# Reading a minibinder interface with a molybdopterin-binding protein

The target is a molybdopterin-binding protein from Bacteroidota, possibly a single domain of it.

Target sequence: MNILKGNIEKLTISGSLTLIGINVNNIGMSAIVIDTPKTAPYLKTGNTITVVFKETEVIICKGNTDKISLRNKFEGVIETLESNELLSKLKIKTTVGNISSIITTNAVKQLNLEVGTEVTAMIKTNEIMISE

Starting binder, 83 residues: DRAMAEFRRLLRRIRFKWLEVDFIAPDQATGIRLEREMKSLVRRAEAAVLRADAQGSSAAETRRLIREFSRELRRIAEEIRRQ

In silico complex, binder last:
């Protein structure tokens, strides 16, 4: 799993949902949670929180990402690449730390990914979990 | 209100259990199946919490849902433990 530490910068509450703006090493992240400050009192601007997301939900892009709707983007370089016949695990060194992704080995081949390739790791806002 | 707080805590437990599923386990077919089952459980629990909150579900109905999702979580957690 991927684990990052950050600070809550902004809370936007709508019904049972909160959109959380998070600062992680000066990179902005967004997460949507099924909680509010009323149901989860640790949701306060300024609080340090743990950001968690699954390796299988991390998308890898090679090239320009300006026209993709994914909000959480982390530019980095592939540090390790481990493959079996079906699946590959990438570790990407980024400014927020190491981010791991699991994608198909066919995708690795089609994108010509290798150690040293510059990529952007991306994660959808609704795939992020928050904890204290 | 207490029942809904309990249901939200259950949802959190379900989401974190999904993180524990090893997608690249020694038995990859089992790992893929368990990941799919947990993701389905997560999505269904999320929808149920949202619906219960929006409709103002009774404490009794909310506790029934808690029991159902808890039973599913326990079953899947036992399968994960056996891996």
């Amino acid at each position: 799993m991927n684990i990052l530490k950050g600070n809550i910068e902004k809370l936007t509450i709508s019904g049972s949902l909160t959109l959380i703006g998070i600062n992680v090493n000066n990179i902005g992240m967004s997460a949507i949670v099924i909680d509010t400050p009323k149901t989860a009192p640790y949701l306060k601007t300024g609080n340090t929180i743990t950001v968690v997301f699954k390796e299988t939900e991390v998308i890898i892009c090679k090239g320009n990402t300006d026209k993709i709707s994914l909000r959480n983007k982390f530019e980095g370089v592939i540090e390790t690449l481990e493959s079996n016949e079906l699946l590959s695990k990438l570790k990407i060194k980024t400014t927020v730390g190491n981010i791991s992704s699991i994608i198909t080995t066919n995708a690795v081949k089609q994108l010509n990914l290798e150690v040293g390739t510059e990529v952007t790791a991306m994660i959808k806002t609704n795939e992020i979990m928050i904890s204290e | 209100d207490r029942a809904m707080a309990e249901f939200r805590r259950l949802l959190r437990r379900i989401r974190f259990k999904w993180l524990e599923v090893d997608f690249i386990a020694p038995d990859q077919a089992t790992g893929i199946r368990l990941e799919r089952e947990m993701k389905s459980l997560v999505r269904r629990a999320e929808a149920a919490v949202l619906r219960a909150d929006a409709q103002g579900s009774s404490a009794a109905e909310t506790r029934r849902l808690i029991r159902e999702f808890s039973r599913e979580l326990r079953r899947i957690a036992e399968e994960i433990r056996r891996q």

The target's site combined hydrophobic strand residues (L17, V52, L87, I102, M129), acidic helix residues (E57, E127) and loop residues such as I34, D35 and K54. The binder met it with two helices and their connecting loop. All structures and outcomes below are model predictions, untested by experiment.

## 1. W18Y + I24L

The modelled interface improved with this pair. In binder helix 1, Y18 kept tryptophan's backbone hydrogen bond to target K54 and its packing against K54 and M129, while gaining a hydrogen bond to E57. In the binder's loop, L24 touched target L87 as well as I102. A hydroxyl beside an acid and wider hydrophobic coverage were both plausible gains, though neither was isolated. This became the working design.

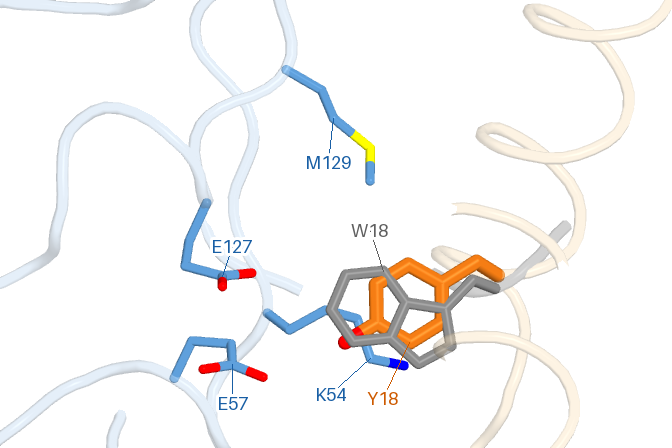
W18Y beside target K54, E57, E127 and M129, with the old side chain gray, the new one orange and target residues blue. Here and below, any dashes link polar atoms that lie close in one sampled model; the text follows the consensus of the predictions, so the two can differ.

## 2. E46D

This candidate ranked about the same as the working design and was not kept. The shorter acid in binder helix 2 still lay against target I34, although binder L24 lost contact with target L87. Position 46 apparently did not need glutamate's full length.

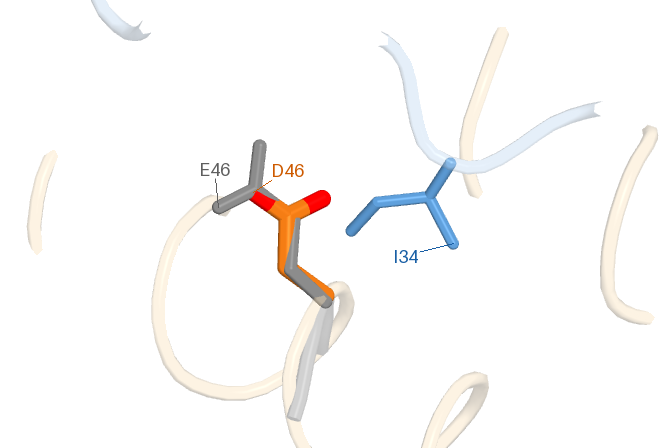
E46D beside target I34.

## 3. Q28N + K39R

Together these helix 2 changes were computed to be unfavorable. Binder R39 reproduced lysine's salt bridges to target E57 and E127, and N28 stayed against L87 while adding a hydrogen bond to N84. However, binder Y18 lost its bond to E57, and F23 and L24 both left L87. Those indirect losses may have outweighed the new bond.

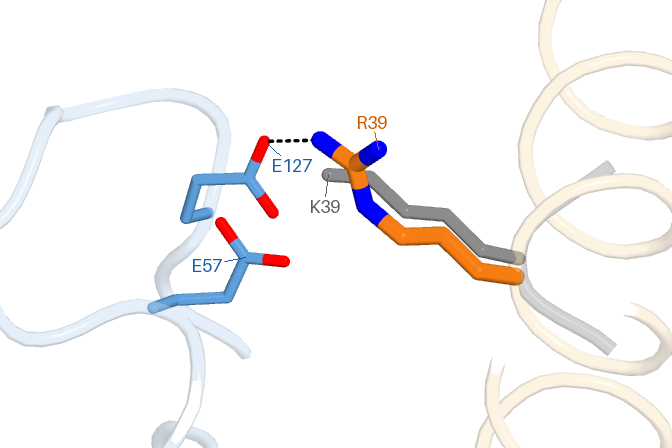
K39R with target E57 and E127.

## 4. R8N + R15M

The candidate ranked far worse, and the model could not place it reliably. In binder helix 1, R8 had formed a salt bridge with target D35, hydrogen-bonded to the I34 backbone and touched T39, while R15 had rested against M129. Short, neutral asparagine could not supply that salt bridge, a possible cause, but the methionine might also have contributed.

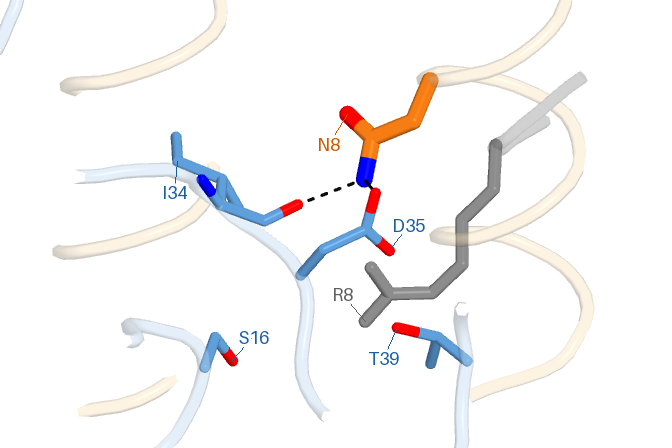
R8N with target S16, I34, D35 and T39.

## 5. R15L + K39N

Predicted binding was much worse, with no dependable binding arrangement. Leucine replaced the binder arginine beside target M129, and asparagine removed the charge that had paired with target E57 and E127. Leaving those acids without their lysine could have been costly, but the two effects could not be separated.

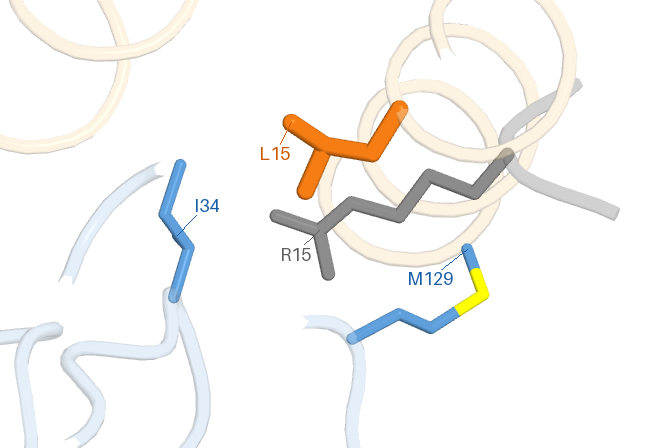
R15L near target I34 and M129.

## 6. F23Q + Q28S

Here the modelled interface deteriorated. Binder F23 had covered target T56, L87 and I102, and Q28 had touched L87; neither replacement held a lasting contact. The binder shifted, gaining a salt bridge from its D22 to target K54 but losing the backbone hydrogen bonds from Y18 and V21 to that lysine. Polar glutamine probably suited the largely hydrophobic patch poorly.

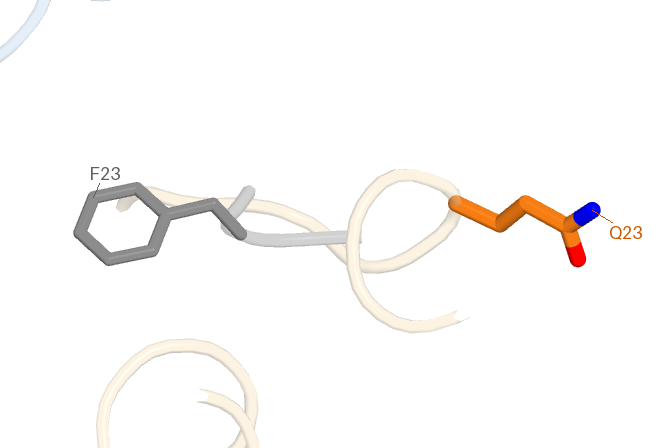
F23Q, with the old binder laid onto the new pose and no target residue close enough to draw.

## 7. R43L + D53N

These helix 2 changes were computed to be strongly unfavorable. Binder N53 preserved aspartate's hydrogen bond to target S16, whereas L43 gave up arginine's salt bridge to E127 and found no other partner. Binder R8 also lost its bonds to target I34 and D35. The missing charge at 43 seemed the likelier cause, though it was not tested alone.

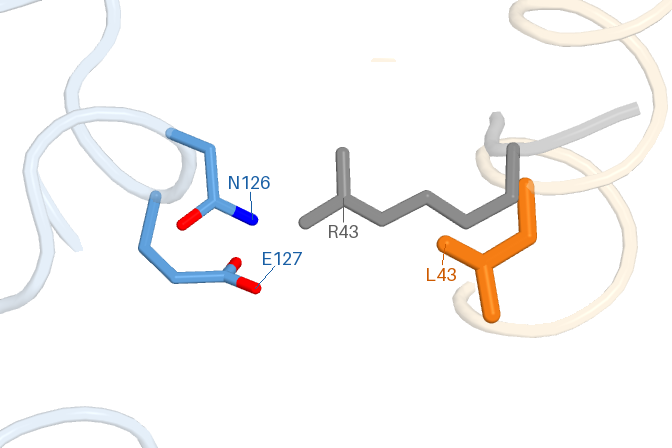
R43L near target N126 and E127.

## 8. L19P + L50T

This pair ranked far below the working design. Binder L19 had nestled among target M1, V52, K54 and M129, and proline maintained none of those contacts. Binder T50 only grazed target I34, where leucine had covered both L17 and I34. Both backbone hydrogen bonds to K54 disappeared, despite new packing by binder F16. Proline lacks a backbone NH and may have distorted the end of helix 1.

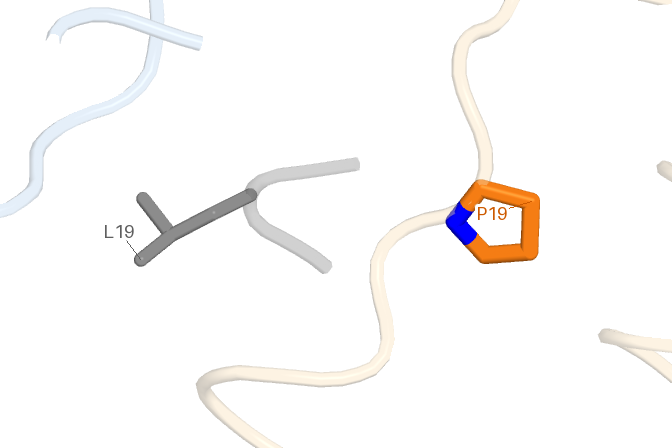
L19P, with the old binder laid onto the new pose and no target residue within drawing range.

## 9. R15L + E46N

The candidate was predicted to bind much worse, and its position on the target was uncertain. The original binder residues had touched target M129 and I34, respectively. R15L had now appeared in two heavy losses, casting suspicion on leucine there, although each time another change accompanied it.

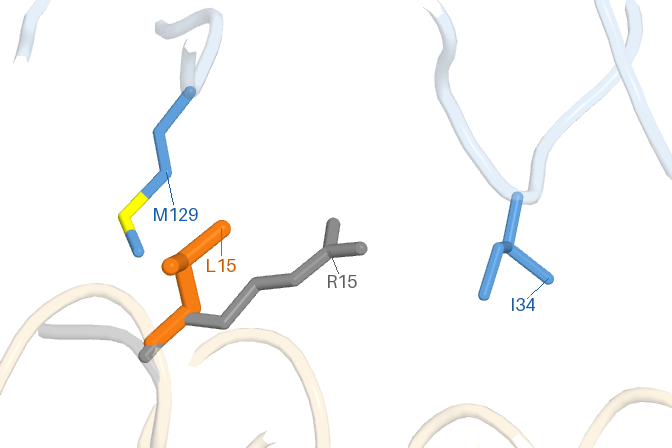
R15L near target I34 and M129, with the variant laid onto the earlier design's pose.

## 10. Y18D + E35R

The ranking was essentially unchanged, so the working design stayed. Binder D18 exchanged tyrosine's packing and hydrogen bonds for a salt bridge to target K54. In helix 2, binder E35 had paired with K54 and hydrogen-bonded to T56, but R35 merely brushed T56. In effect, the acid serving K54 moved to another position. That, with new contacts from binder F16 and D22, may have offset the losses.

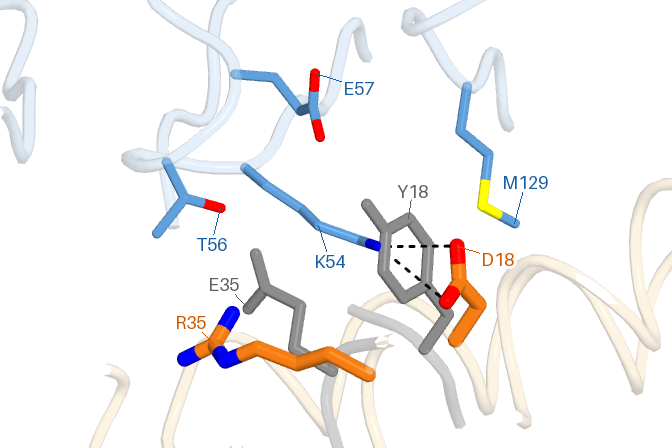
Y18D + E35R with target K54, T56, E57 and M129.

## 11. R15Q

On its own, this change was computed to be favorable, and it entered the working design. Binder Q15 lay against target M129 just as arginine had, so the contacts did not explain the gain. Positive charge was evidently dispensable here. Since methionine and leucine had appeared only in much poorer candidates, a polar tip might matter, though those comparisons involved second changes.

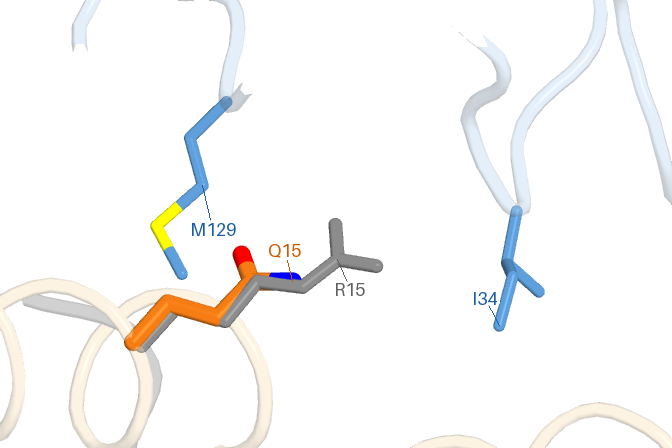
R15Q near target I34 and M129.

## 12. R43N + E46V

The modelled interface deteriorated with these changes. Binder V46 still touched target I34, but N43 lost the salt bridge to E127, and binder E35 came close to the like-charged target E57. As with R43L, a neutral residue left E127 without its arginine, supporting the inference that this charge mattered.

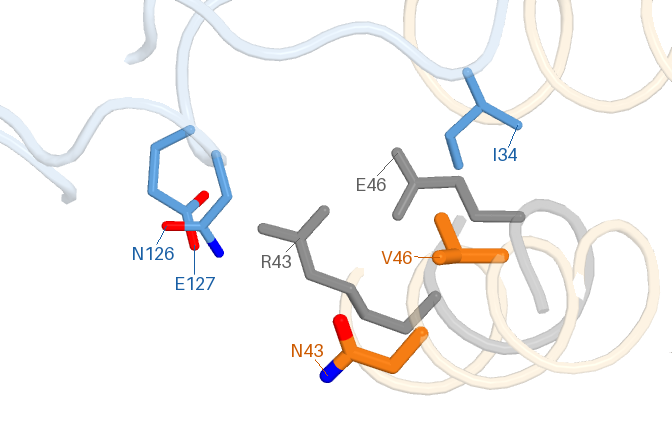
R43N + E46V with target I34, N126 and E127.

## 13. R8L + D53P

This candidate ranked far worse and had no trustworthy placement. Leucine at binder position 8 could not make arginine's polar bonds to target I34 and D35. Proline at 53 removed the side chain that had bonded to target S16, and risked bending helix 2. Either could have been responsible.

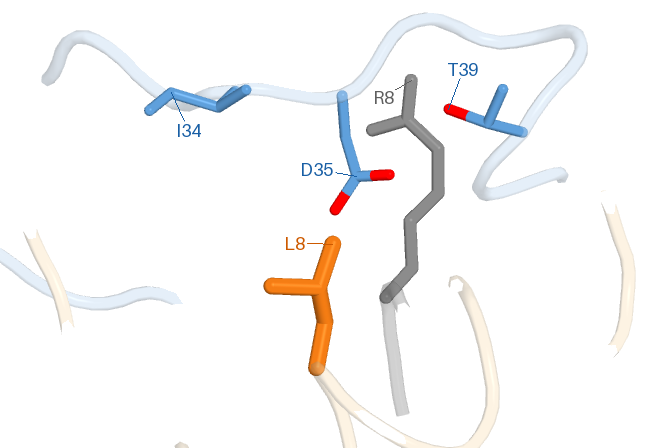
R8L near target I34, D35 and T39, with the variant laid onto the earlier design's pose.

## 14. V21A + E46W

Binding was predicted to be worse. In the binder's loop, A21 kept the hydrogen bond to target K54, which used the backbone. Binder W46 reached target L17 in addition to I34, yet Y18 lost M129 and binder E35 lost its salt bridge to K54. The bulky ring may have added local contact at the expense of the overall fit.

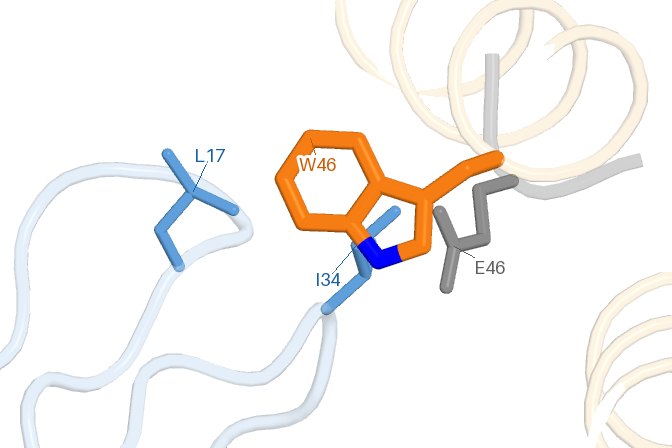
W46, from the E46W change, beside target L17 and I34.

## 15. F23V + I32V

The pair ranked better and was carried forward. Binder V23 touched the same target residues as phenylalanine: T56, L87 and I102. Position 32, in helix 2, had no persistent target contact before or after. The contacts left the gain unexplained, but comparison with F23Q suggested that position 23 needed hydrophobic character and could do without a ring.

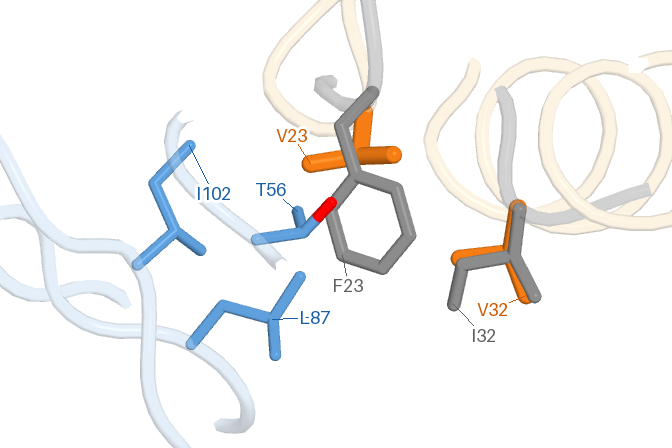
F23V + I32V, with target T56, L87 and I102.

## 16. V21A + L50A

These changes were computed to be highly unfavorable, leaving the binder's placement unresolved. Binder L50 had spanned target L17 and I34, a reach alanine lacks. A21 had previously preserved its backbone bond to target K54, so the lost leucine was the stronger suspect, consistent with L50T. Still, both candidates carrying V21A had ranked worse.

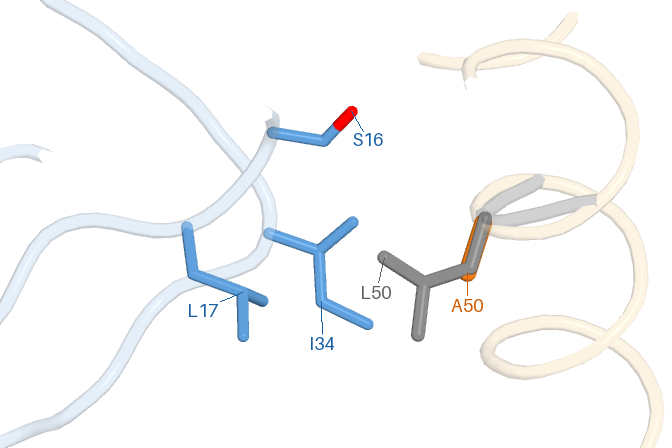
L50A near target S16, L17 and I34, with the variant laid onto the earlier design's pose.

## What this target wants from a binder

Candidate 15 was the best overall, carrying R15Q + W18Y + F23V + I24L + I32V. It ranked far above the start, with a confidently predicted interface.

Final sequence: DRAMAEFRRLLRRIQFKYLEVDVLAPDQATGVRLEREMKSLVRRAEAAVLRADAQGSSAAETRRLIREFSRELRRIAEEIRRQ

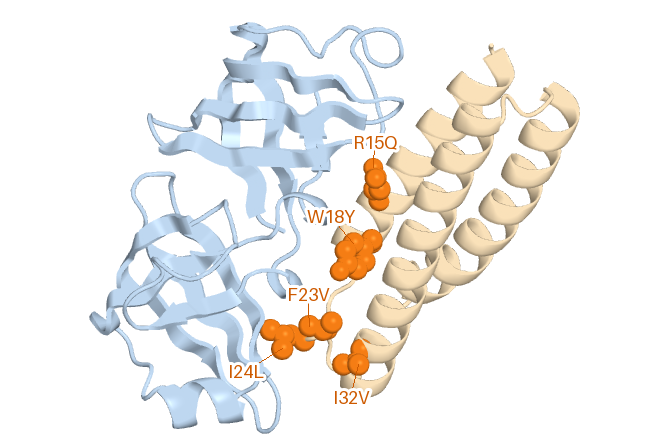
The final complex, with the target pale blue, the binder pale orange and side chains differing from the start shown as orange spheres.

The predictions favored hydrophobic binder residues at three patches: L19 against target M1, V52 and M129; V23 and L24 against L87 and I102; and L50 against L17 and I34. Target K54 was held by backbone hydrogen bonds from binder Y18 and V21 and a salt bridge from binder E35. Glutamine suited position 15, the clearest single-change gain, and the best designs had tyrosine at 18, bonded to target E57.

They also favored positive charges facing the target's acids: binder R8 at D35, K39 at E57 and R43 at E127. Judging mostly from paired changes, the things to avoid were neutralizing those charges, shrinking L50, making position 23 polar, placing leucine or methionine at 15, and introducing proline into the contact helices.